# Editing a nanobody against a barstar domain protein

The target is a barstar (barnase inhibitor) domain-containing protein from a Flavobacteriales bacterium, possibly just one domain of it. The site centred on a helical face with exposed hydrophobic side chains and charged residues at its edges.

Target sequence: MDSITVMLDGTDVPNLRLFFKEIVKELQFPRYTNNIQTFEEQINDLSWLNGDKVRISISNAKNFLIEEDQQIRKTILGILLAAMENDQASSPILVIVSKD

Starting nanobody: QVQLQESGGGLVQAGGSLRLSCAASGRTDSIEAMGWFRQAPGKEREFVAAILLLFDVTKYVDSVKGRFTISRDNSKNTVYLEMNSLKPEDTAVYYCGAWLQFSSWRRLEGGADYWGQGTQVTVSS

A model of the two together, with the target as the first chain:
Amino acid sequence: MDSITVMLDGTDVPNLRLFFKEIVKELQFPRYTNNIQTFEEQINDLSWLNGDKVRISISNAKNFLIEEDQQIRKTILGILLAAMENDQASSPILVIVSKD
Amino acid sequence: QVQLQESGGGLVQAGGSLRLSCAASGRTDSIEAMGWFRQAPGKEREFVAAILLLFDVTKYVDSVKGRFTISRDNSKNTVYLEMNSLKPEDTAVYYCGAWLQFSSWRRLEGGADYWGQGTQVTVSS
């Protein structure tokens, strides 16, 4: 079982468009992703990754999605953290958030 | 090295509201989450709600969703639990908890690194 690491420097990901661009590219999302619902569906699926372990590291967290409303930031992080504990997902996810 | 002090408990009629406060002191810069557990007589302590301090991401036990709101005041190192539409089954001692590290909700819901003394909430019918 291989692993996939997504490194998100918060200073480089100030809005949803850039976040979706990176996640879609790194996790190979099969569906066009331009909204939170479609992102949530796919991050909880991951069947196309064939059981590979996924690690998502968010650094400089104060800058992560800083251009978005606070509720949007909380929603995205909440989805990621919930996906980490989703026993039905095909690939396990580890999410690490750090201030640096 | 973290001290937690709860306040705001009391006696209230069903349907009423209370606001619990938990003030943290000591080495508070290392705390990643704060939250609440409760213990009713003869029952095991159960998780109620928690907030991750970096992004204010929250988690609630299903039985309190929509009725309880956890929030914080960063300037005072204080976490609040606003309890609305209270029911007799909410009667318990409420304990504030603090976590030095967040790794998962499942682990967080299993217990805190630091605990307050508890404050009694009694909801009469």

Numbering is sequential along each chain, with no antibody scheme applied. Every structure and outcome here was predicted computationally, and none was tested experimentally. Each variant was compared with the best design so far, the incumbent. Edits always refer to the binder.

## 1. V57P

Binder V57, in CDR2, rested against target L77. What V57P did to predicted binding was weaken it, and no reliable pose emerged. Proline restricts the backbone and removes an amide hydrogen, which may have distorted the loop.

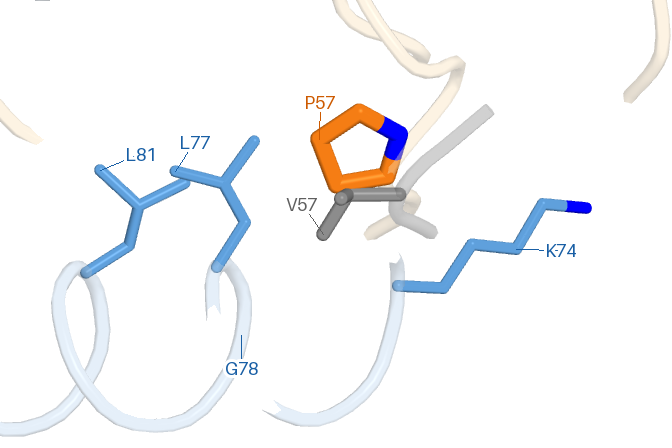
V57P beside target K74, L77, G78 and L81, with the old side chain gray, the new one orange and target residues blue. The close-ups each come from a single predicted structure, whose polar contacts are dashed; the discussion ignores those that don't recur across predictions.

## 2. F55Y

The CDR2 residue F55 sat among target A61, F64, R73 and L77. On this prediction, F55Y would make binding weaker. The complex was uncertain, but tyrosine adds only a hydroxyl, and burying that in a largely hydrophobic pocket was probably costly.

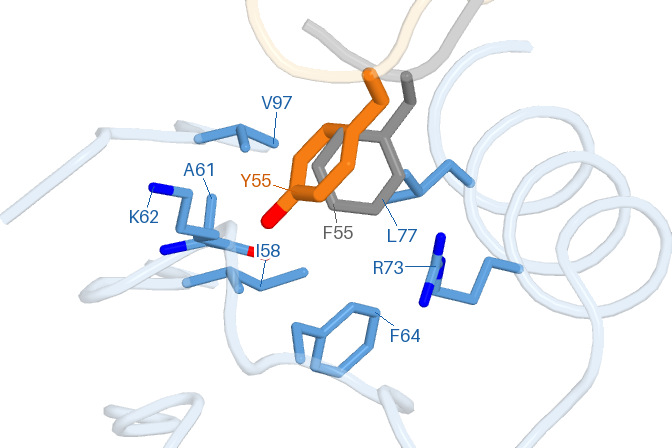
F55Y with target A61, F64, R73 and L77.

## 3. D56K

In CDR2, D56 leaned on target K74 and hydrogen-bonded to its neighbour across the interface through a backbone group. In silico, the D56K variant's affinity declined relative to the incumbent. It had no dependable placement. Putting a positive charge beside K74 plausibly introduced repulsion.

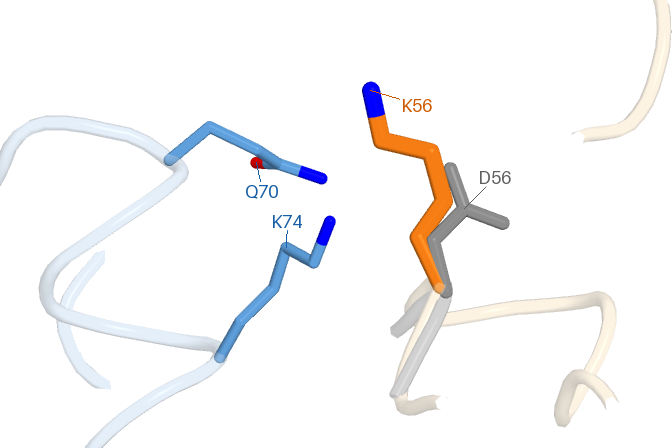
D56K overlaid on the earlier pose, near target Q70 and K74.

## 4. W105K

W105, in CDR3, covered target L81 and E85 and made a backbone hydrogen bond with E85. Binding was modelled for W105K, which hurt it and left the pose unresolved. Lysine might have paired with E85, but a thin, charged chain was probably a poor substitute for a broad ring over L81.

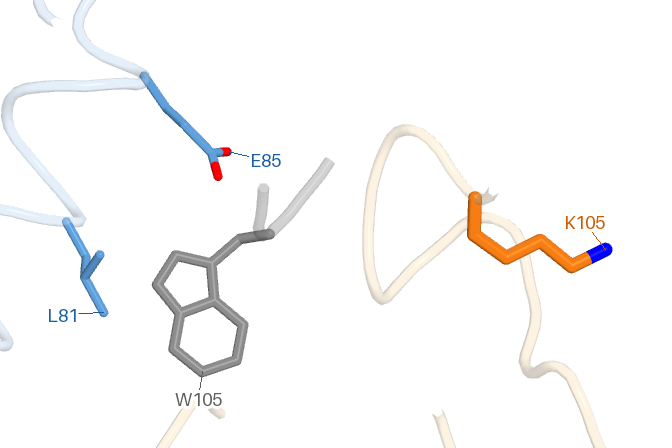
W105K overlaid on the earlier pose, with target L81 and E85.

## 5. F55M and Q101K

F55 occupied the pocket at target A61, F64, R73 and L77, while Q101 in CDR3 had no consistent contact. Set against the incumbent, this variant was predicted to bind tighter, and both edits were carried forward.

M55 lay against target L77, L81 and V97. Binder L54 reached V97 and S98, and R106 gained a hydrogen bond to the E85 backbone, while D56 lost its bond with K74. Flexible, nonpolar methionine may have let CDR2 settle toward the target's strand. K101 still made no lasting contact, but neither edit was tested alone, so the credit could not be assigned.

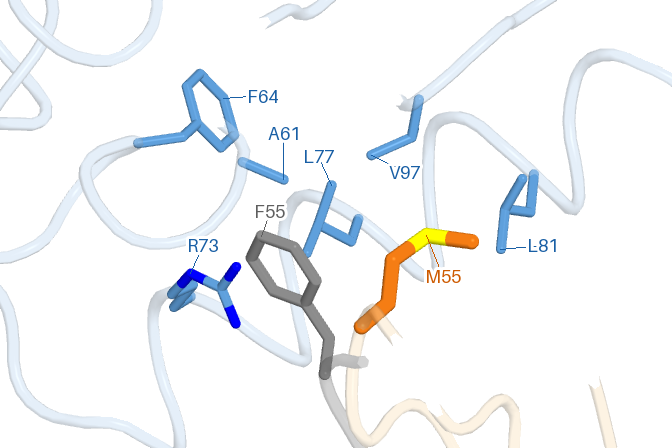
F55M among target A61, F64, R73, L77, L81 and V97.

## 6. E32Y and M55F

E32, in CDR1, had no regular partner, and M55 touched target L77, L81 and V97. Relative to the incumbent, the E32Y/M55F variant was a much weaker predicted binder. With no trustworthy pose, this result alone could not show which edit was responsible.

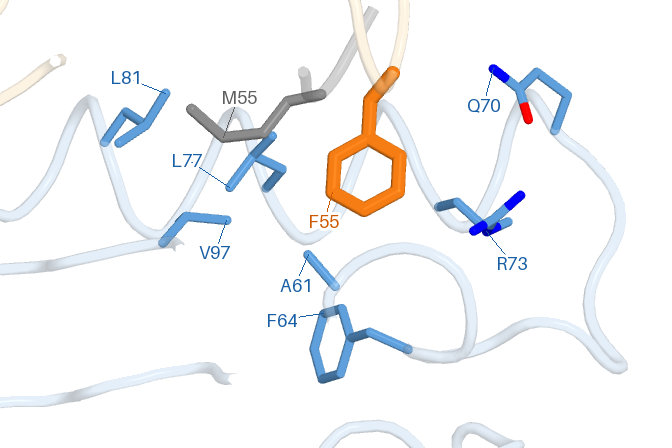
M55F with target A61, F64, R73, L77, L81 and V97.

## 7. L54D and M55S

In CDR2, L54 lay along target A61, V97, S98 and K99, and M55 met L77, L81 and V97. What L54D with M55S did to predicted binding was weaken it sharply. No convincing complex formed. Two adjacent hydrophobic side chains became short and polar, probably stripping away much of the loop's packing.

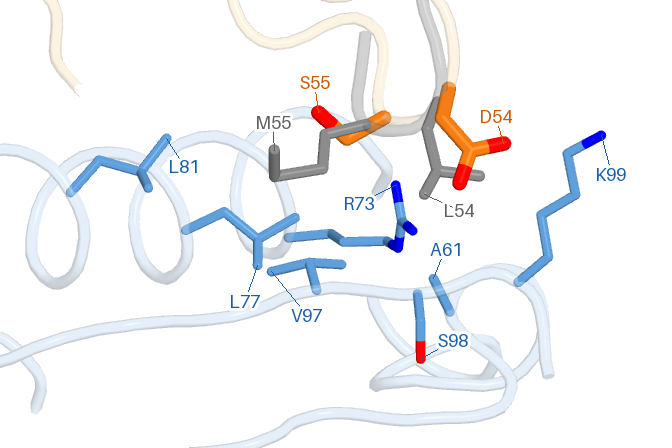
L54D and M55S overlaid on the earlier pose, near target A61, L77, L81 and V97 to K99.

## 8. E32Y

Here the only edit was at E32, which had no stable contact with the target. On this prediction, E32Y would make binding far weaker, again without a reliable pose. The tyrosine was therefore harmful by itself in this background, although the contacts did not explain why.

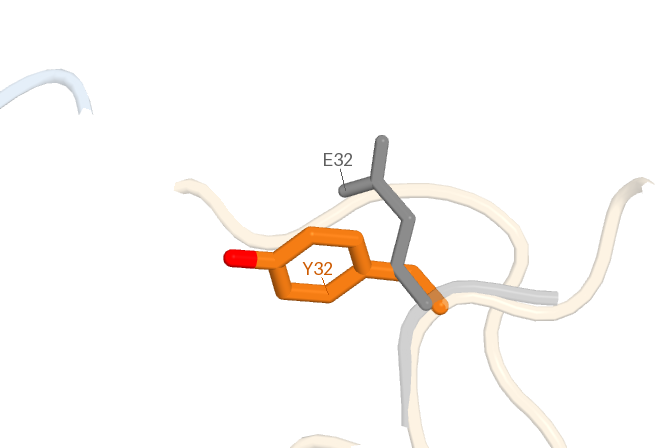
E32Y overlaid on the earlier pose, with no target residue close enough to draw.

## 9. F102L

F102, in CDR3, pressed against target L81. In silico, the F102L variant's affinity fell far below the incumbent's, and its placement was uncertain. Leucine is also hydrophobic, so the size or flat shape of the ring likely mattered.

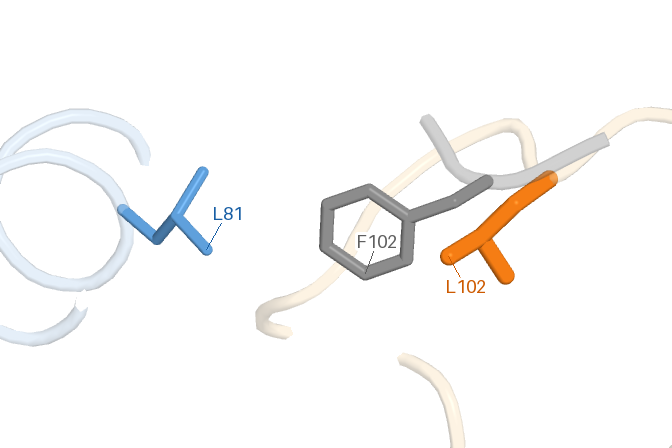
F102L overlaid on the earlier pose, beside target L81.

## 10. V57I and W105F

V57 contacted target L77 and L81, while W105 rested on E85 and shared a backbone hydrogen bond with it. Binding was computed for V57I with W105F, which hurt it badly and gave no credible pose. Both edits look conservative, yet an extra methyl group could have crowded the helix, or the smaller ring could have covered too little. Their effects were not separated.

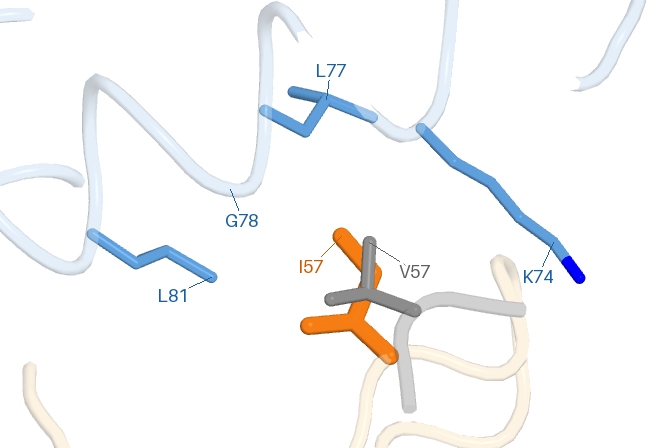
V57I beside target K74, L77, G78 and L81.

## 11. A33F and M55F

A33, in CDR1, had no persistent contact, and M55 sat on target L77, L81 and V97. Compared with the incumbent, this variant was expected to bind tighter, and it took over, keeping K101.

The pose shifted. F55 returned to the pocket of target A61, F64, R73 and L77, while F33 only grazed L81. Binder L54 left V97 and S98, met K62 and made a backbone hydrogen bond with Q70. D56 also bonded to Q70, and W105 lost its backbone bond with E85. With so little direct contact, F33 may have acted by supporting the neighbouring loops, though this comparison did not isolate it.

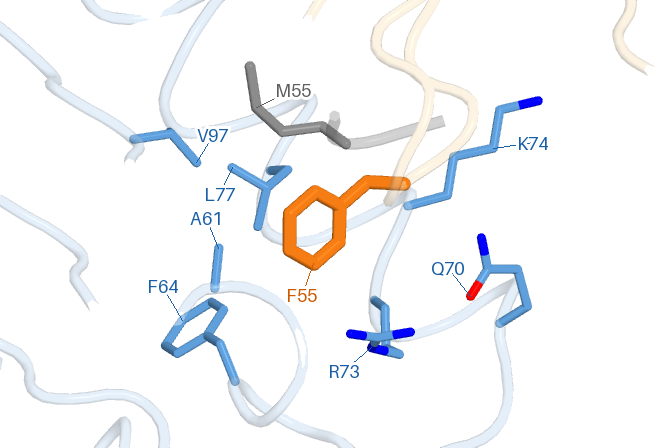
M55F among target A61, F64, Q70, R73, K74, L77 and V97.

## 12. G110D

G110, in CDR3, made no sustained contact with the target. As a variant of the incumbent, G110D was a weaker predicted binder. D110 found no partner either, so the contacts offered no explanation. Glycine may have allowed a loop shape that aspartate disfavors.

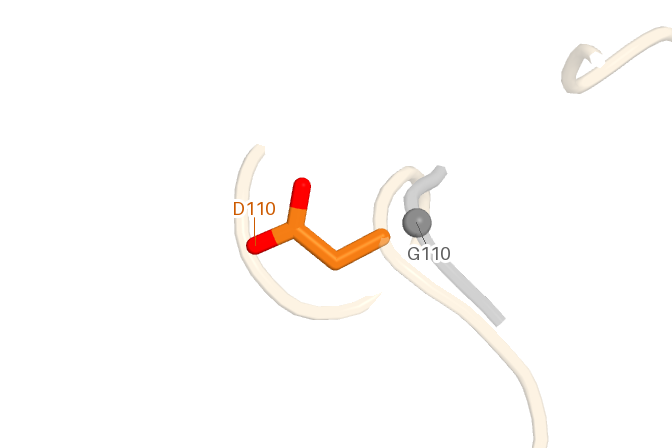
G110D, with no target residue near enough to be shown.

## 13. L54Y and F55M

L54 touched target A61, K62 and K99 and had a backbone hydrogen bond with Q70, while F55 filled its pocket by F64. What L54Y with F55M did to predicted binding was weaken it greatly, leaving no dependable pose. Methionine had been accommodated in variant 5, so either tyrosine was too bulky at 54 or methionine no longer suited a binder carrying F33.

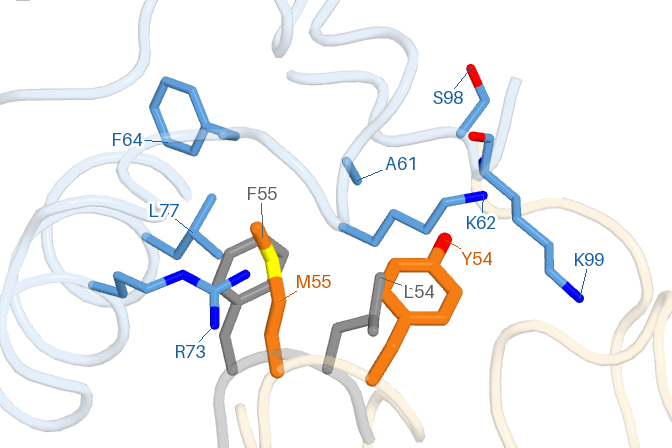
L54Y and F55M near target A61, K62, F64, R73, L77 and K99.

## 14. F55H and S104D

F55 contacted target A61, F64, R73 and L77, and S104 in CDR3 just brushed M84. On this prediction, F55H with S104D would make binding much weaker. The complex was unresolved. Histidine brought polarity into the pocket and aspartate put a negative charge near target E85, and either could have been responsible.

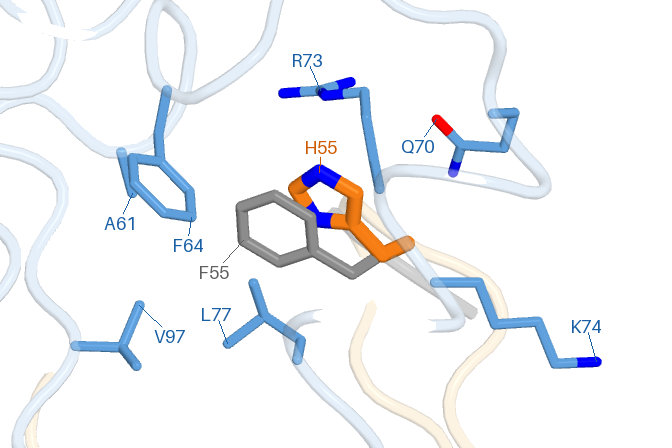
F55H overlaid on the earlier pose, with target A61, F64, R73 and L77.

## 15. D56Q and W105Y

D56 hydrogen-bonded to target Q70, while W105 lay over L81 and E85 and bonded to the L81 backbone. In silico, the D56Q/W105Y variant's affinity was about on par with the incumbent's, and the incumbent stayed.

The pose moved, however. Q56 only skimmed target K74, and Y105 landed on a different patch, formed by K53, V54, P92, I93 and L94. Binder E32 met I96 and bonded to the V97 backbone, F33 settled onto L81, and L54 lost A61, K62 and Q70. New contacts apparently offset lost ones, so the tie did not show that these side chains were interchangeable in the earlier pose.

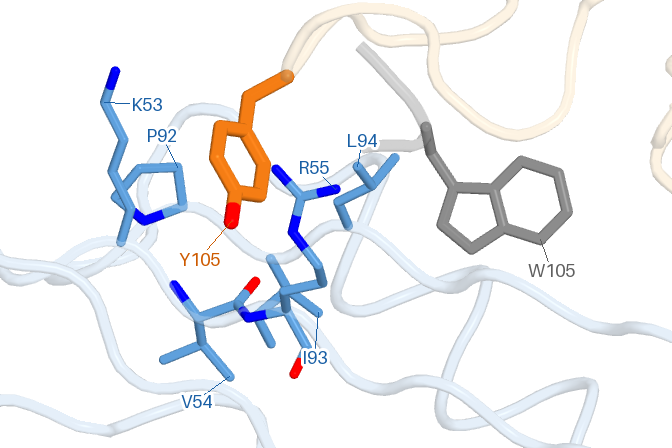
W105Y with the old binder overlaid on the new pose, near target K53, V54, P92, I93 and L94.

## 16. T28D and D29Y

In CDR1, T28 lightly touched target K99, and D29 made a backbone hydrogen bond with it. Binding was modelled for T28D with D29Y, which hurt it severely. No reliable pose was found. Moving the acid and adding a bulky ring may have disturbed the loop's approach to K99.

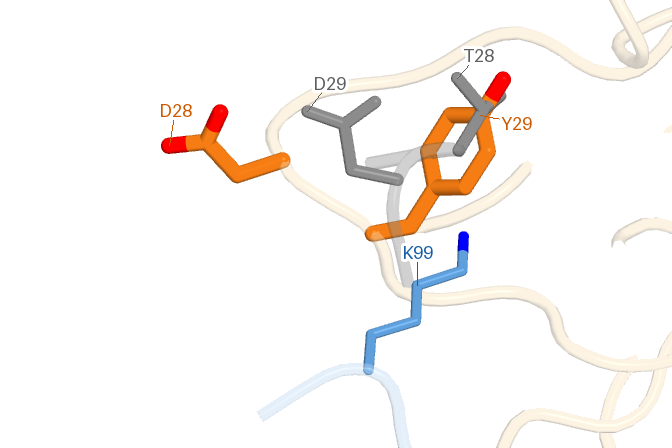
T28D and D29Y overlaid on the earlier pose, beside target K99.

## 17. F33A and S104E

F33 and S104 made only glancing contact, with target L81 and M84 respectively. Against the incumbent, this variant was predicted to bind far more weakly.

Neither new residue held a contact. Binder F55 lost target A61, F102 lost M84, and D56 traded Q70 for a backbone bond with K74. These scattered changes fit a supporting role for F33, but repulsion between E104 and target E85 was also possible.

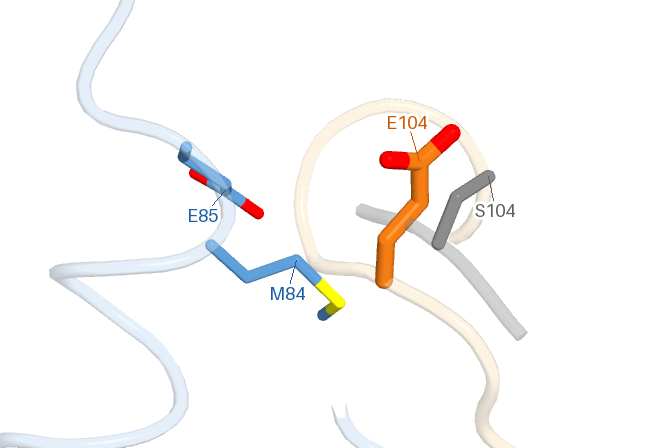
S104E near target M84 and E85.

## 18. E32Y

In this incumbent, E32 sat at the fringe of target V97, S98 and K99. The E32Y variant was a much stronger predicted binder, and it became the incumbent.

Y32 stacked against target S98 and K99 and hydrogen-bonded to the K99 backbone. Binder V57 gained L81, and F102 reached V95 and I96. Tyrosine offers both a packing surface and a hydroxyl, which likely paid off once CDR1 lay within reach of the strand. Variant 6 differed from this design only in having A33, so F33 appeared to be what made Y32 useful.

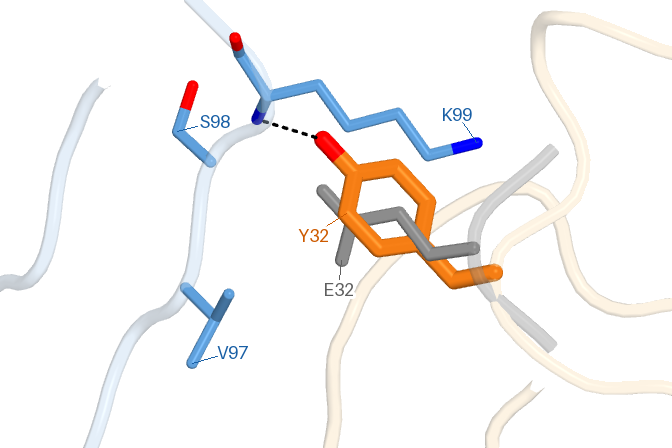
E32Y beside target V97, S98 and K99.

## The best design and what the target wants

Variant 18 was the best overall, with a confidently modelled interface and predicted binding far stronger than the start. It retained E32Y, A33F and Q101K, although the contribution of K101 was never isolated.

Final sequence: QVQLQESGGGLVQAGGSLRLSCAASGRTDSIYFMGWFRQAPGKEREFVAAILLLFDVTKYVDSVKGRFTISRDNSKNTVYLEMNSLKPEDTAVYYCGAWLKFSSWRRLEGGADYWGQGTQVTVSS

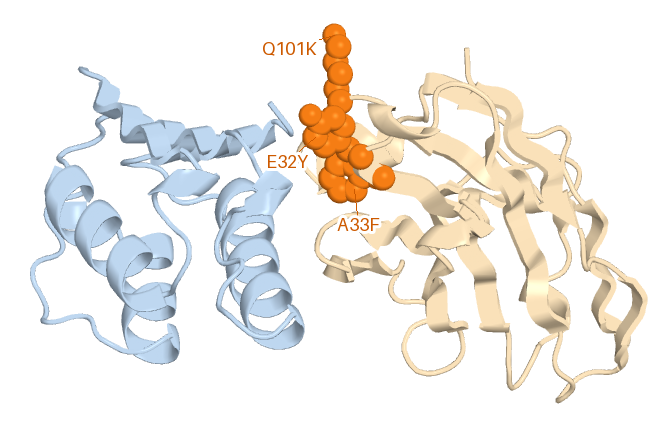
The final complex, with the target pale blue, the binder pale orange and side chains that differ from the start as orange spheres.

The predictions favor hydrophobic coverage of target L77 and L81. In CDR2, that means a nonpolar residue at 55, with phenylalanine in the A61/F64/R73/L77 pocket of the best design, flanked by L54 and a compact V57. D56 supplies a hydrogen bond to target Q70.

In CDR3, they favor large aromatics: F102 across target L81, M84 and V95 to V97, and W105 over L81 and E85. Binder R106 suits the acidic edge, bonding to E85 and forming a salt bridge with D87. In CDR1, they favor Y32 together with F33, with D29, I31 and Y32 all hydrogen-bonding to target K99.

The predictions disfavor polar groups at 55, lysine at 56 or 105, proline at 57, leucine at 102, aspartate at 110, and Y32 without F33. Acids at 104 and replacements for L54 also fared badly, though only alongside other edits.